A binder for this site on ADP-ribose pyrophosphatase from Flavobacteriaceae has to grip a surface made mostly of loops, where prolines and phenylalanines lie among charged side chains and exposed backbone. It must cover the nonpolar patches while finding partners for the polar groups it takes away from water. All structures and binding effects described here are computed predictions, not measurements.

The target sequence is: MSISQSISVTTDAVLFTLRKSEIYVLLIQRKNSPFKNHWALPGGFVEDNERVKTACQRELKEETGLSIPISTFVFIDYFDNPKRDPRGRTLSFVFGVILEKPLRVKGSDDANKAEWINLKKISNLAFDHFEIIQKAKHKLLDHKI

The starting design, a 63-residue minibinder, is: MTLEEAKRYGGEQMRAMMEKHRPYWMRLLGLSDEQFEAMVEIDAKDAEDQAAIAFEKAARRAQ

Computed backbone of the complex, before any changes:
């Protein structure tokens, strides 16, 4: 008899831009439970025959309309807290991008809205996405200790 | 199973999923008990709605 565990792979994208010396991050508003109406990073489950970076690019396009070249993605970290997703065990692989300007975005069927949100004004985040954003900020934008 | 039963089950399942790790979510998201409960009720209502949609889809496919 063997023990098996079901672990899903997900991915999330952290896109930053600067305006007037303030940091903005791209978020979508969740349409469905869990965390309905909370803000979240663009992202989702990796499909069976799909590489993780490809999934990140696909989800970003689907949820926000942005087409971002995979070559610009910087790996941030993976996030694996057993409790991070109430639906089941997930691991998220996170990629980040810094954009020179806030490109126009548009919500999708899976998200009510997509918006650039000032990092200092973020509230009502889903899952562990606040921790993910802080890690990405530290890696991509904080060059001094 | 009836439509009403499917909806109730969907909502109860969502409440259970969220409640399982209430202390974790309250700490991570900075929520009071009241705020956590409000969040879960929104999610449970959505889960009821999704269960109703799925139930009606299954009934049409059986025709």
């Amino acid at each position: 008899m063997s023990i098996s565990q079901s672990i899903s792979v997900t991915t999330d994208a952290v896109l930053f831009t600067l305006r007037k010396s303030e940091i903005y991050v791209l978020l979508i508003q969740r349409k469905n439970s869990p965390f309905k109406n909370h803000w979240a990073l663009p992202g989702g489950f990796v499909e069976d025959n799909e590489r993780v970076k490809t999934a990140c690019q696909r989800e970003l396009k689907e949820e926000t309309g942005l087409s971002i070249p995979i070559s610009t993605f910087v790996f941030i970290d993976y996030f694996d807290n057993p409790k991070r997703d109430p639906r089941g065990r997930t691991l998220s692989f996170v990629f980040g991008v810094i954009l020179e300007k806030p490109l126009r975005v548009k919500g999708s069927d899976d998200a009510n809205k997509a918006e650039w949100i000032n990092l200092k004004k973020i509230s009502n985040l889903a899952f562990d996405h606040f921790e993910i954003i802080q890690k990405a900020k530290h890696k991509l934008l904080d060059h001094k200790i | 199973m009836t439509l009403e039963e499917a909806k109730r089950y969907g909502g109860e399942q969502m409440r259970a999923m969220m409640e399982k790790h209430r202390p974790y979510w309250m700490r991570l998201l900075g929520l009071s008990d009241e705020q956590f409960e409000a969040m879960v009720e929104i999610d449970a209502k959505d889960a009821e709605d999704q269960a109703a949609i799925a139930f009606e889809k299954a009934a049409r496919r059986a025709q």

On the binder's first helix, M14, M17 and M18 cover target S33, P34, F35 and P86. H21, in the following loop, rests against target K83. The second helix presents Y24, W25, L28 and L29, with W25 touching target F35, R84, P86 and F127. On the third helix, M39, I42, D43 and D46 follow the target from N32 to H38, the two aspartates supplying hydrogen bonds. Each round edits the parent, meaning the best design so far.

Round 1 makes M14→I and M18→L on the first helix and M39→L on the third, and is predicted to bind worse. I14 only grazes target S33 and loses P34, while L18 keeps target P86 but loses F35. L39 preserves the contacts with target F35 and H38, and binder Y24 loses target N81. The shorter, branched side chains on the first helix seem to lack methionine's reach. The starting design remains the parent.

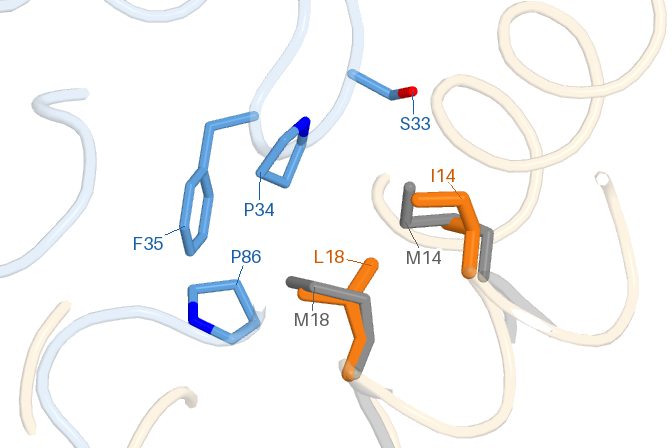
M18→L and M14→I beside target S33, P34, F35 and P86, with old side chains gray, new ones orange and target residues blue. Here and below, any dashes link polar atoms that lie close in one sampled model; the text goes by what most predictions agree on, which may be fewer bonds.

Round 2 combines H21→S, Y24→E and A47→H, and comes out far behind in the prediction. No reliable pose emerges, so the new contacts are unknown. In the parent, both H21 and Y24 lie against target K83, and removing their rings plausibly takes away cover for the lysine's hydrocarbon stem. The edits are dropped.

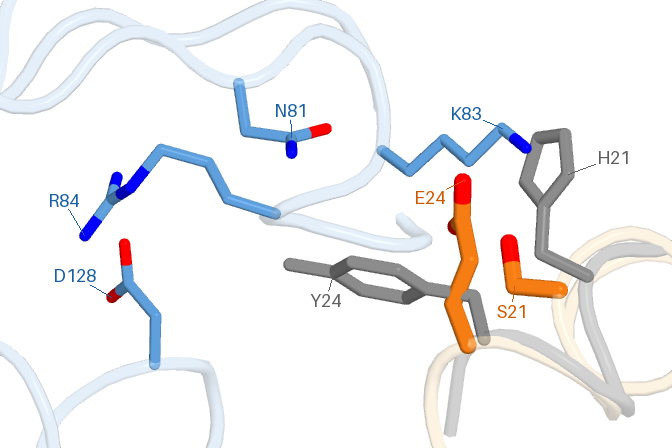
Y24→E and H21→S, overlaid on the parent's pose, near target N81, K83, R84 and D128.

Round 3 tries M18→Y, M39→I and K57→R. The variant is far inferior by the score and cannot be placed with confidence. Tyrosine would bring a hydroxyl toward nonpolar target F35 and P86, and isoleucine would alter the fit against target F35 and H38. Binder K57 has no lasting contact to lose. The parent stands.

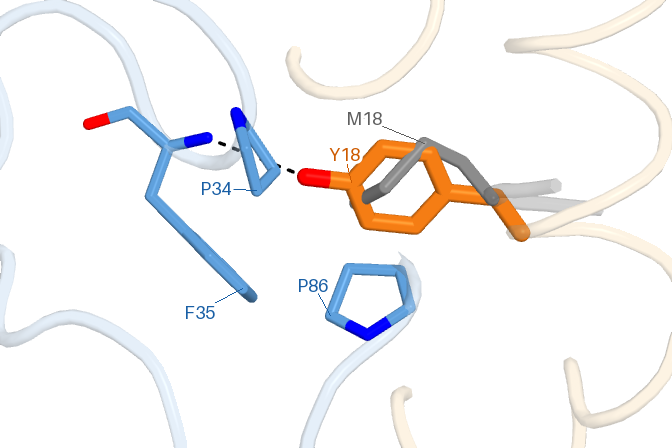
M18→Y with target P34, F35 and P86.

Round 4 brings M18→F, H21→F and L28→R, and is predicted to bind better. F18 retains target F35 and P86 and adds P34, a sensible match because aromatic faces sit well against proline rings. F21 keeps the contact with target K83. R28 still touches target D128 and adds a salt bridge to E131, putting a positive charge beside an acidic patch. The gain comes even though binder Y24 loses target N81 and R84, and binder L29 slips from target F35. No edit can be credited alone, and all three pass into the new parent.

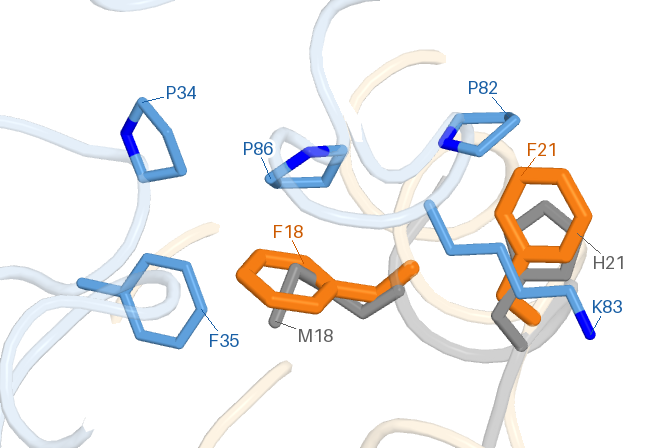
M18→F and H21→F among target P34, F35, P82, K83 and P86.

With M17→K, F18→K and D43→E, round 5 is predicted to destabilize the complex greatly. The binder has no dependable placement. The lysines put charge where the parent covers target P34, F35 and P86, with target R87 nearby. Glutamate keeps the charge at position 43, but its extra carbon may misalign the hydrogen bonds to the backbone of target F35 and K36. Nothing is kept.

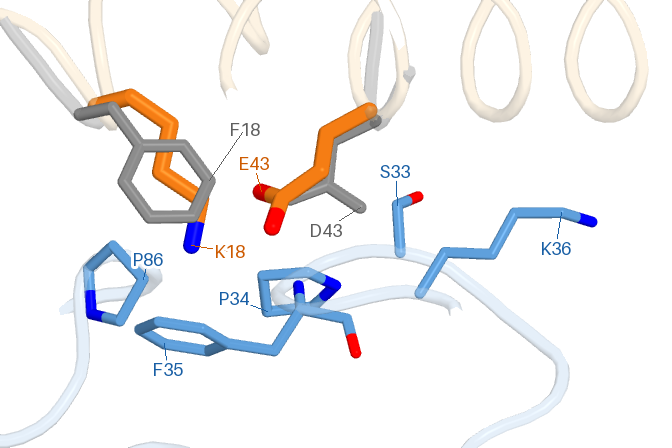
D43→E and F18→K, superimposed on the parent's pose, with target S33, P34, F35, K36 and P86.

Round 6 introduces M17→F, I42→M and Q50→M, and falls far behind in the prediction. F17 keeps target P86 and trades R87 for K83 and D85. M42 still meets target K36, while M50 gives up a faint touch on target N32. Elsewhere, binder M14 loses target S33, F18 loses P34 and W25 loses P86. The bulky ring at 17 may gain its contacts by displacing its neighbors. The parent is unchanged.

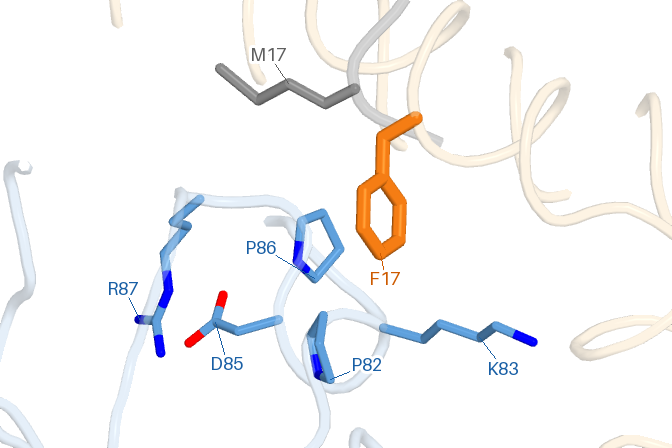
M17→F beside target P82, K83, D85, P86 and R87.

Round 7 makes F18→L, F21→A and W25→M, and is predicted to bind much worse. L18 reaches only target P86, A21 lets go of target K83, and M25 holds target F35 and P86 but not R84 or F127. Binder D43 also loses its side-chain packing against target F35. Binder Y24 and L29 recover their original contacts, which apparently cannot replace the broad surfaces of the missing rings. The aromatics stay.

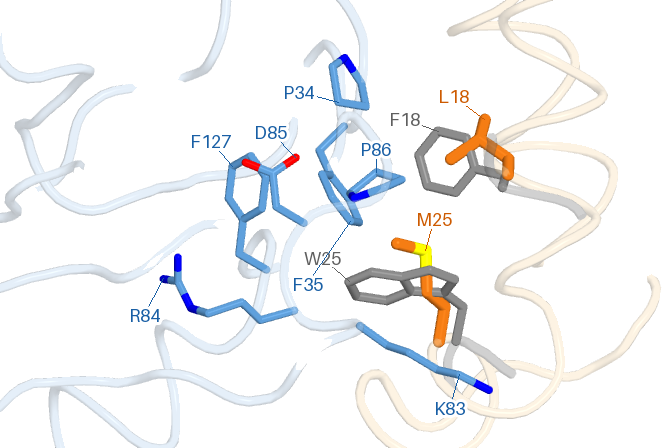
W25→M and F18→L with target P34, F35, K83, R84, D85, P86 and F127.

Round 8, with M14→Y, R28→L and K57→R, is far inferior by the score. Its position on the target is uncertain. Leucine cannot form the salt bridge to target E131, but the starting design docks with leucine there, so that loss is probably not the whole explanation. Tyrosine may be too large beside target S33 and P34. The variant is set aside.

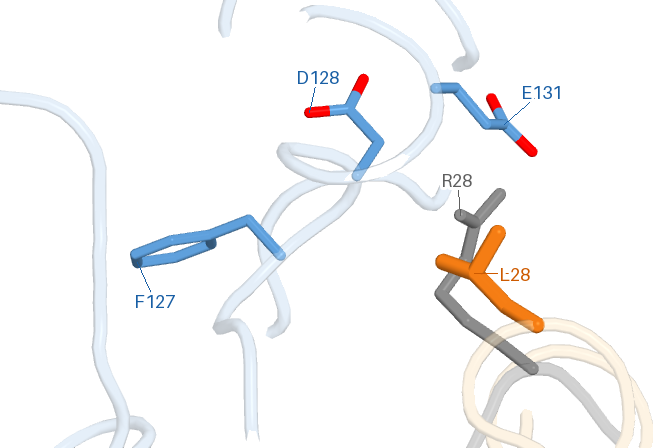
R28→L near target F127, D128 and E131.

The edits in round 9 are R28→K, I42→H and D43→F, and they are predicted to destabilize the complex severely. No convincing pose is found. Lysine conserves the charge facing target E131, and histidine changes the surface against target K36. The most drastic change is at 43, where phenylalanine cannot accept the target's backbone hydrogen bonds. The parent carries on.

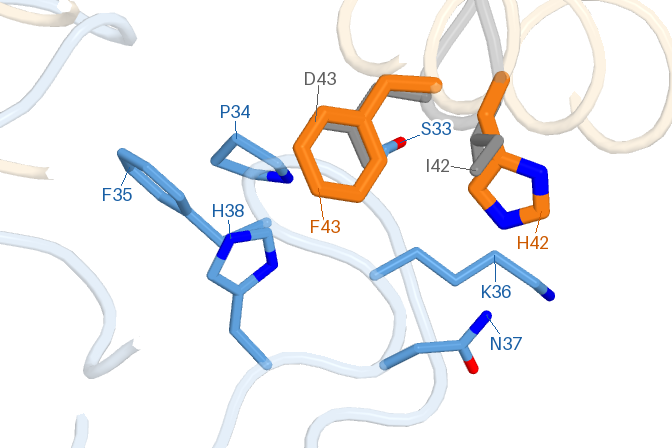
D43→F and I42→H, laid over the parent's pose, along target S33 to H38.

Round 10 alters the third helix with D43→P, D46→S and A47→G, and is predicted to bind far worse. The model settles on no trustworthy arrangement. Both carboxylates are gone, including that of D46, which hydrogen-bonds to the side chain and backbone of target S33 and pairs with target K36. Proline and glycine also tend to weaken helices, so the fold itself may suffer. None of these edits is retained.

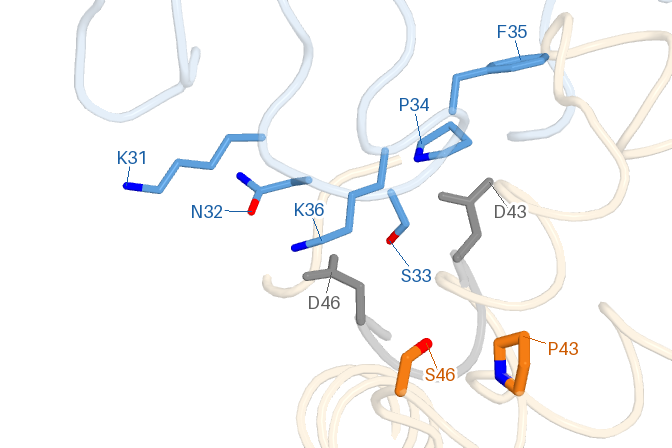
D46→S and D43→P, placed on the parent's pose, along target K31 to K36.

Round 11 takes F18→I, L29→H and D43→F, and lands far behind in the prediction. Again the docking is unresolved. Binder L29 only brushes target F35 and L125, so it has little contact to lose. The other edits plausibly cost more, since they disturb both the ring against target F35 and the hydrogen bonds to its backbone. The parent holds.

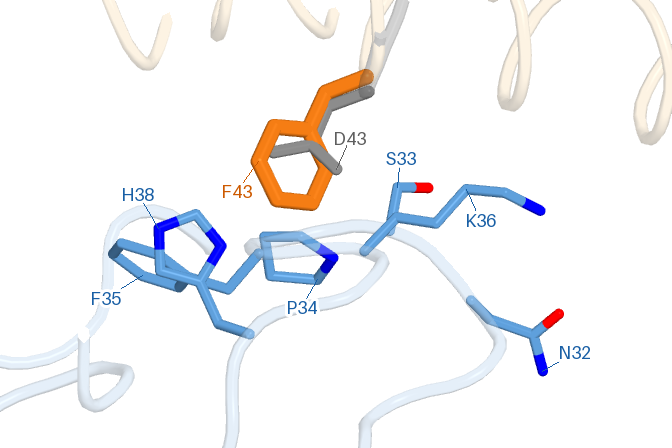
D43→F, overlaid on the parent's pose, with target N32, S33, P34, F35, K36 and H38.

Round 12 applies F21→L, Y24→Q and M39→Q. It is much inferior by the score and yields no reliable pose. As in round 2, both rings beside target K83 disappear, and glutamine makes the contact with target H38 more polar. Both aspartates are still present, which suggests that they cannot hold the binder in place by themselves. The edits are discarded.

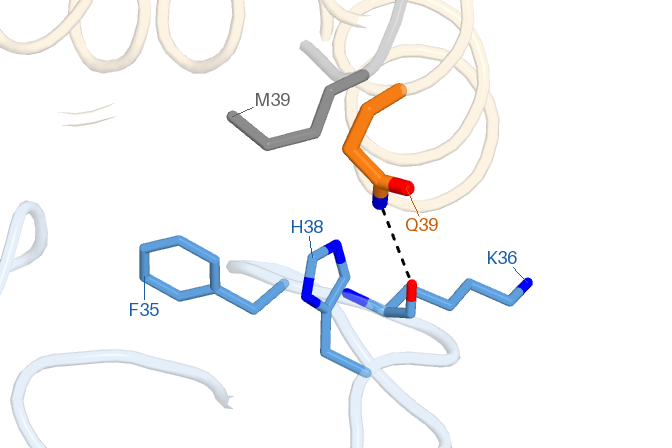
M39→Q beside target F35, K36 and H38.

F21→I, L29→K and D43→E make up round 13, which is predicted to bind far worse. The complex has no well-defined geometry. Isoleucine offers target K83 no flat face, and lysine brings charge near target F35 and L125. Glutamate at 43 appears in a second losing variant, consistent with a need for aspartate's exact length, though it is never tested alone. The parent is retained.

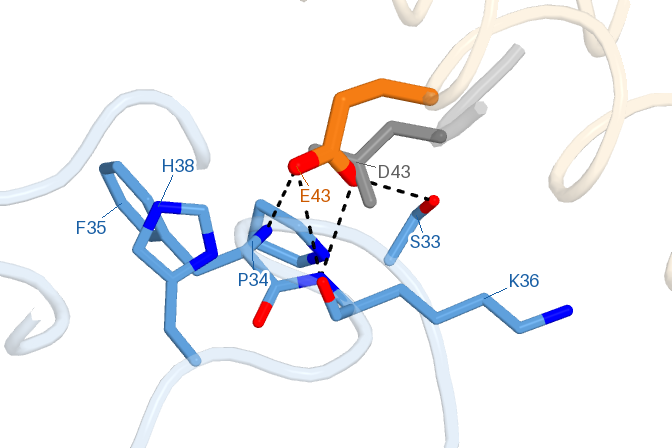
D43→E with target S33, P34, F35, K36 and H38.

Round 14 makes M17→A, I42→V and K45→E, and comes out ahead in the prediction. A17 still touches target P86 while giving up R87, and V42 still meets target K36. Position 45 has no steady contact before or after, and binder M14 loses target S33. The contacts do not explain the gain. Smaller side chains may ease the fit, or the added negative charge may suit the lysine-bearing target loop at a distance. This variant becomes the parent.

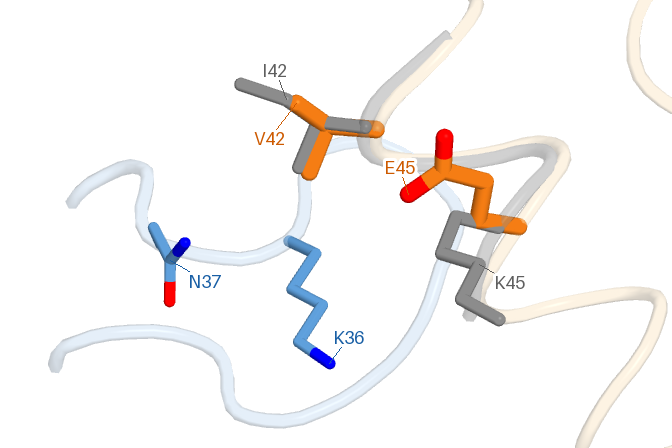
I42→V and K45→E near target K36 and N37.

Round 15 tests F18→V, F21→T and D46→A, and is predicted to destabilize the complex substantially. V18 hardly reaches target P34 and P86, and T21 leaves target K83 for a glancing touch on P86. A46 still contacts target K36 but has neither the salt bridge nor the hydrogen bonds to target S33. Binder A17 and W25 lose target P86, and binder R28 loses D128. Contacts gained by binder M14 with target S33 and binder Q50 with N32 do not appear to compensate. The parent stays.

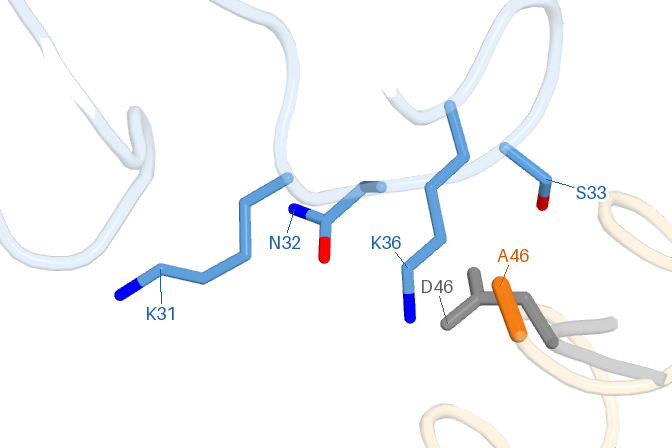
D46→A with target K31, N32, S33 and K36.

Round 16 carries A17→L, F21→Q and D46→L, and is far inferior by the score. No pose can be trusted. Leucine resembles aspartate in shape but cannot hydrogen-bond to target S33 or pair with K36. The variant also removes a ring from target K83 and restores bulk beside target P86, so the cause is not isolated. It is not adopted.

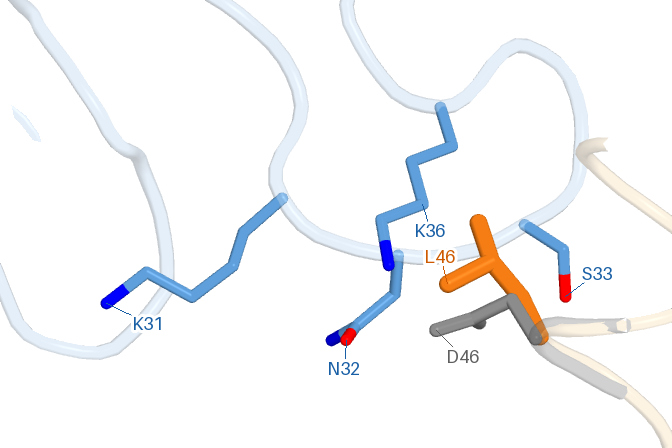
D46→L, superimposed on the parent's pose, with target K31, N32, S33 and K36.

In round 17, Y24→W, R28→I and D43→V leave the design far behind in the prediction. Its binding mode is undetermined. Isoleucine forfeits the salt bridge to target E131, and valine would leave the backbone of target F35 and K36 without its partner. Those losses obscure whether tryptophan could suit target K83. The parent is kept.

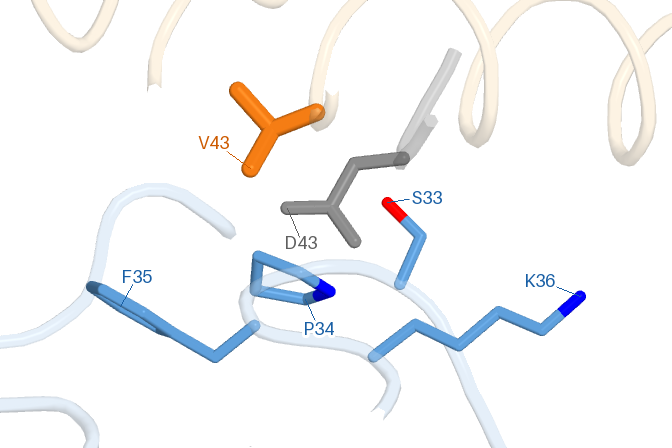
D43→V against target S33, P34, F35 and K36.

Round 18 joins A17→R, L29→M and D43→L, and is predicted to bind much worse. It too lacks a credible pose. Arginine places a long, positive side chain by target P86 and R87, while methionine is a mild change at a position that now touches target N124. Leucine at 43 again removes the acceptor for the target's backbone hydrogen bonds. The edits are dropped.

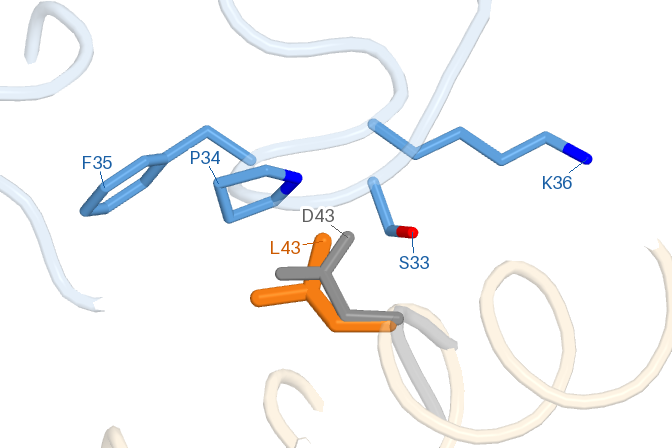
D43→L, laid over the parent's pose, with target S33, P34, F35 and K36.

The best design overall comes from round 14 and carries M17→A, M18→F, H21→F, L28→R, I42→V and K45→E. It is predicted to bind far better than the starting design, and its interface is modelled with confidence.

Its sequence is: MTLEEAKRYGGEQMRAAFEKFRPYWMRRLGLSDEQFEAMVEVDAEDAEDQAAIAFEKAARRAQ

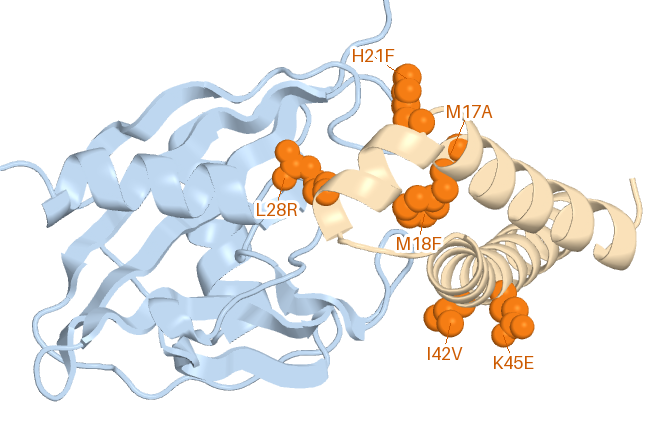
The whole final complex, with the target pale blue, the binder pale orange and side chains that differ from the start as orange spheres.

For this target, the predictions favor a polar anchor next to an aromatic patch. The anchor is binder D43, hydrogen-bonded to the backbone of target F35 and K36, together with binder D46, which engages target S33 and K36. Every variant that replaces either aspartate falls far behind, even with glutamate at 43. The patch is binder F18 over target P34, F35 and P86, and binder W25 against target F35, R84, P86 and F127. Rings at binder positions 21 and 24 cover target K83, and binder R28 complements target D128 and E131.

Around that core, the predictions favor small side chains at binder positions 17 and 42, with methionine retained at 14 and 39. They argue against smaller aliphatic residues, lysine or tyrosine at 18, bulky or positive replacements at 17, stripping the rings beside target K83, and helix breakers near the aspartates. Because the edits always come in groups, these preferences are inferences, best supported for the aspartates and the aromatic side chains at 18 and 21.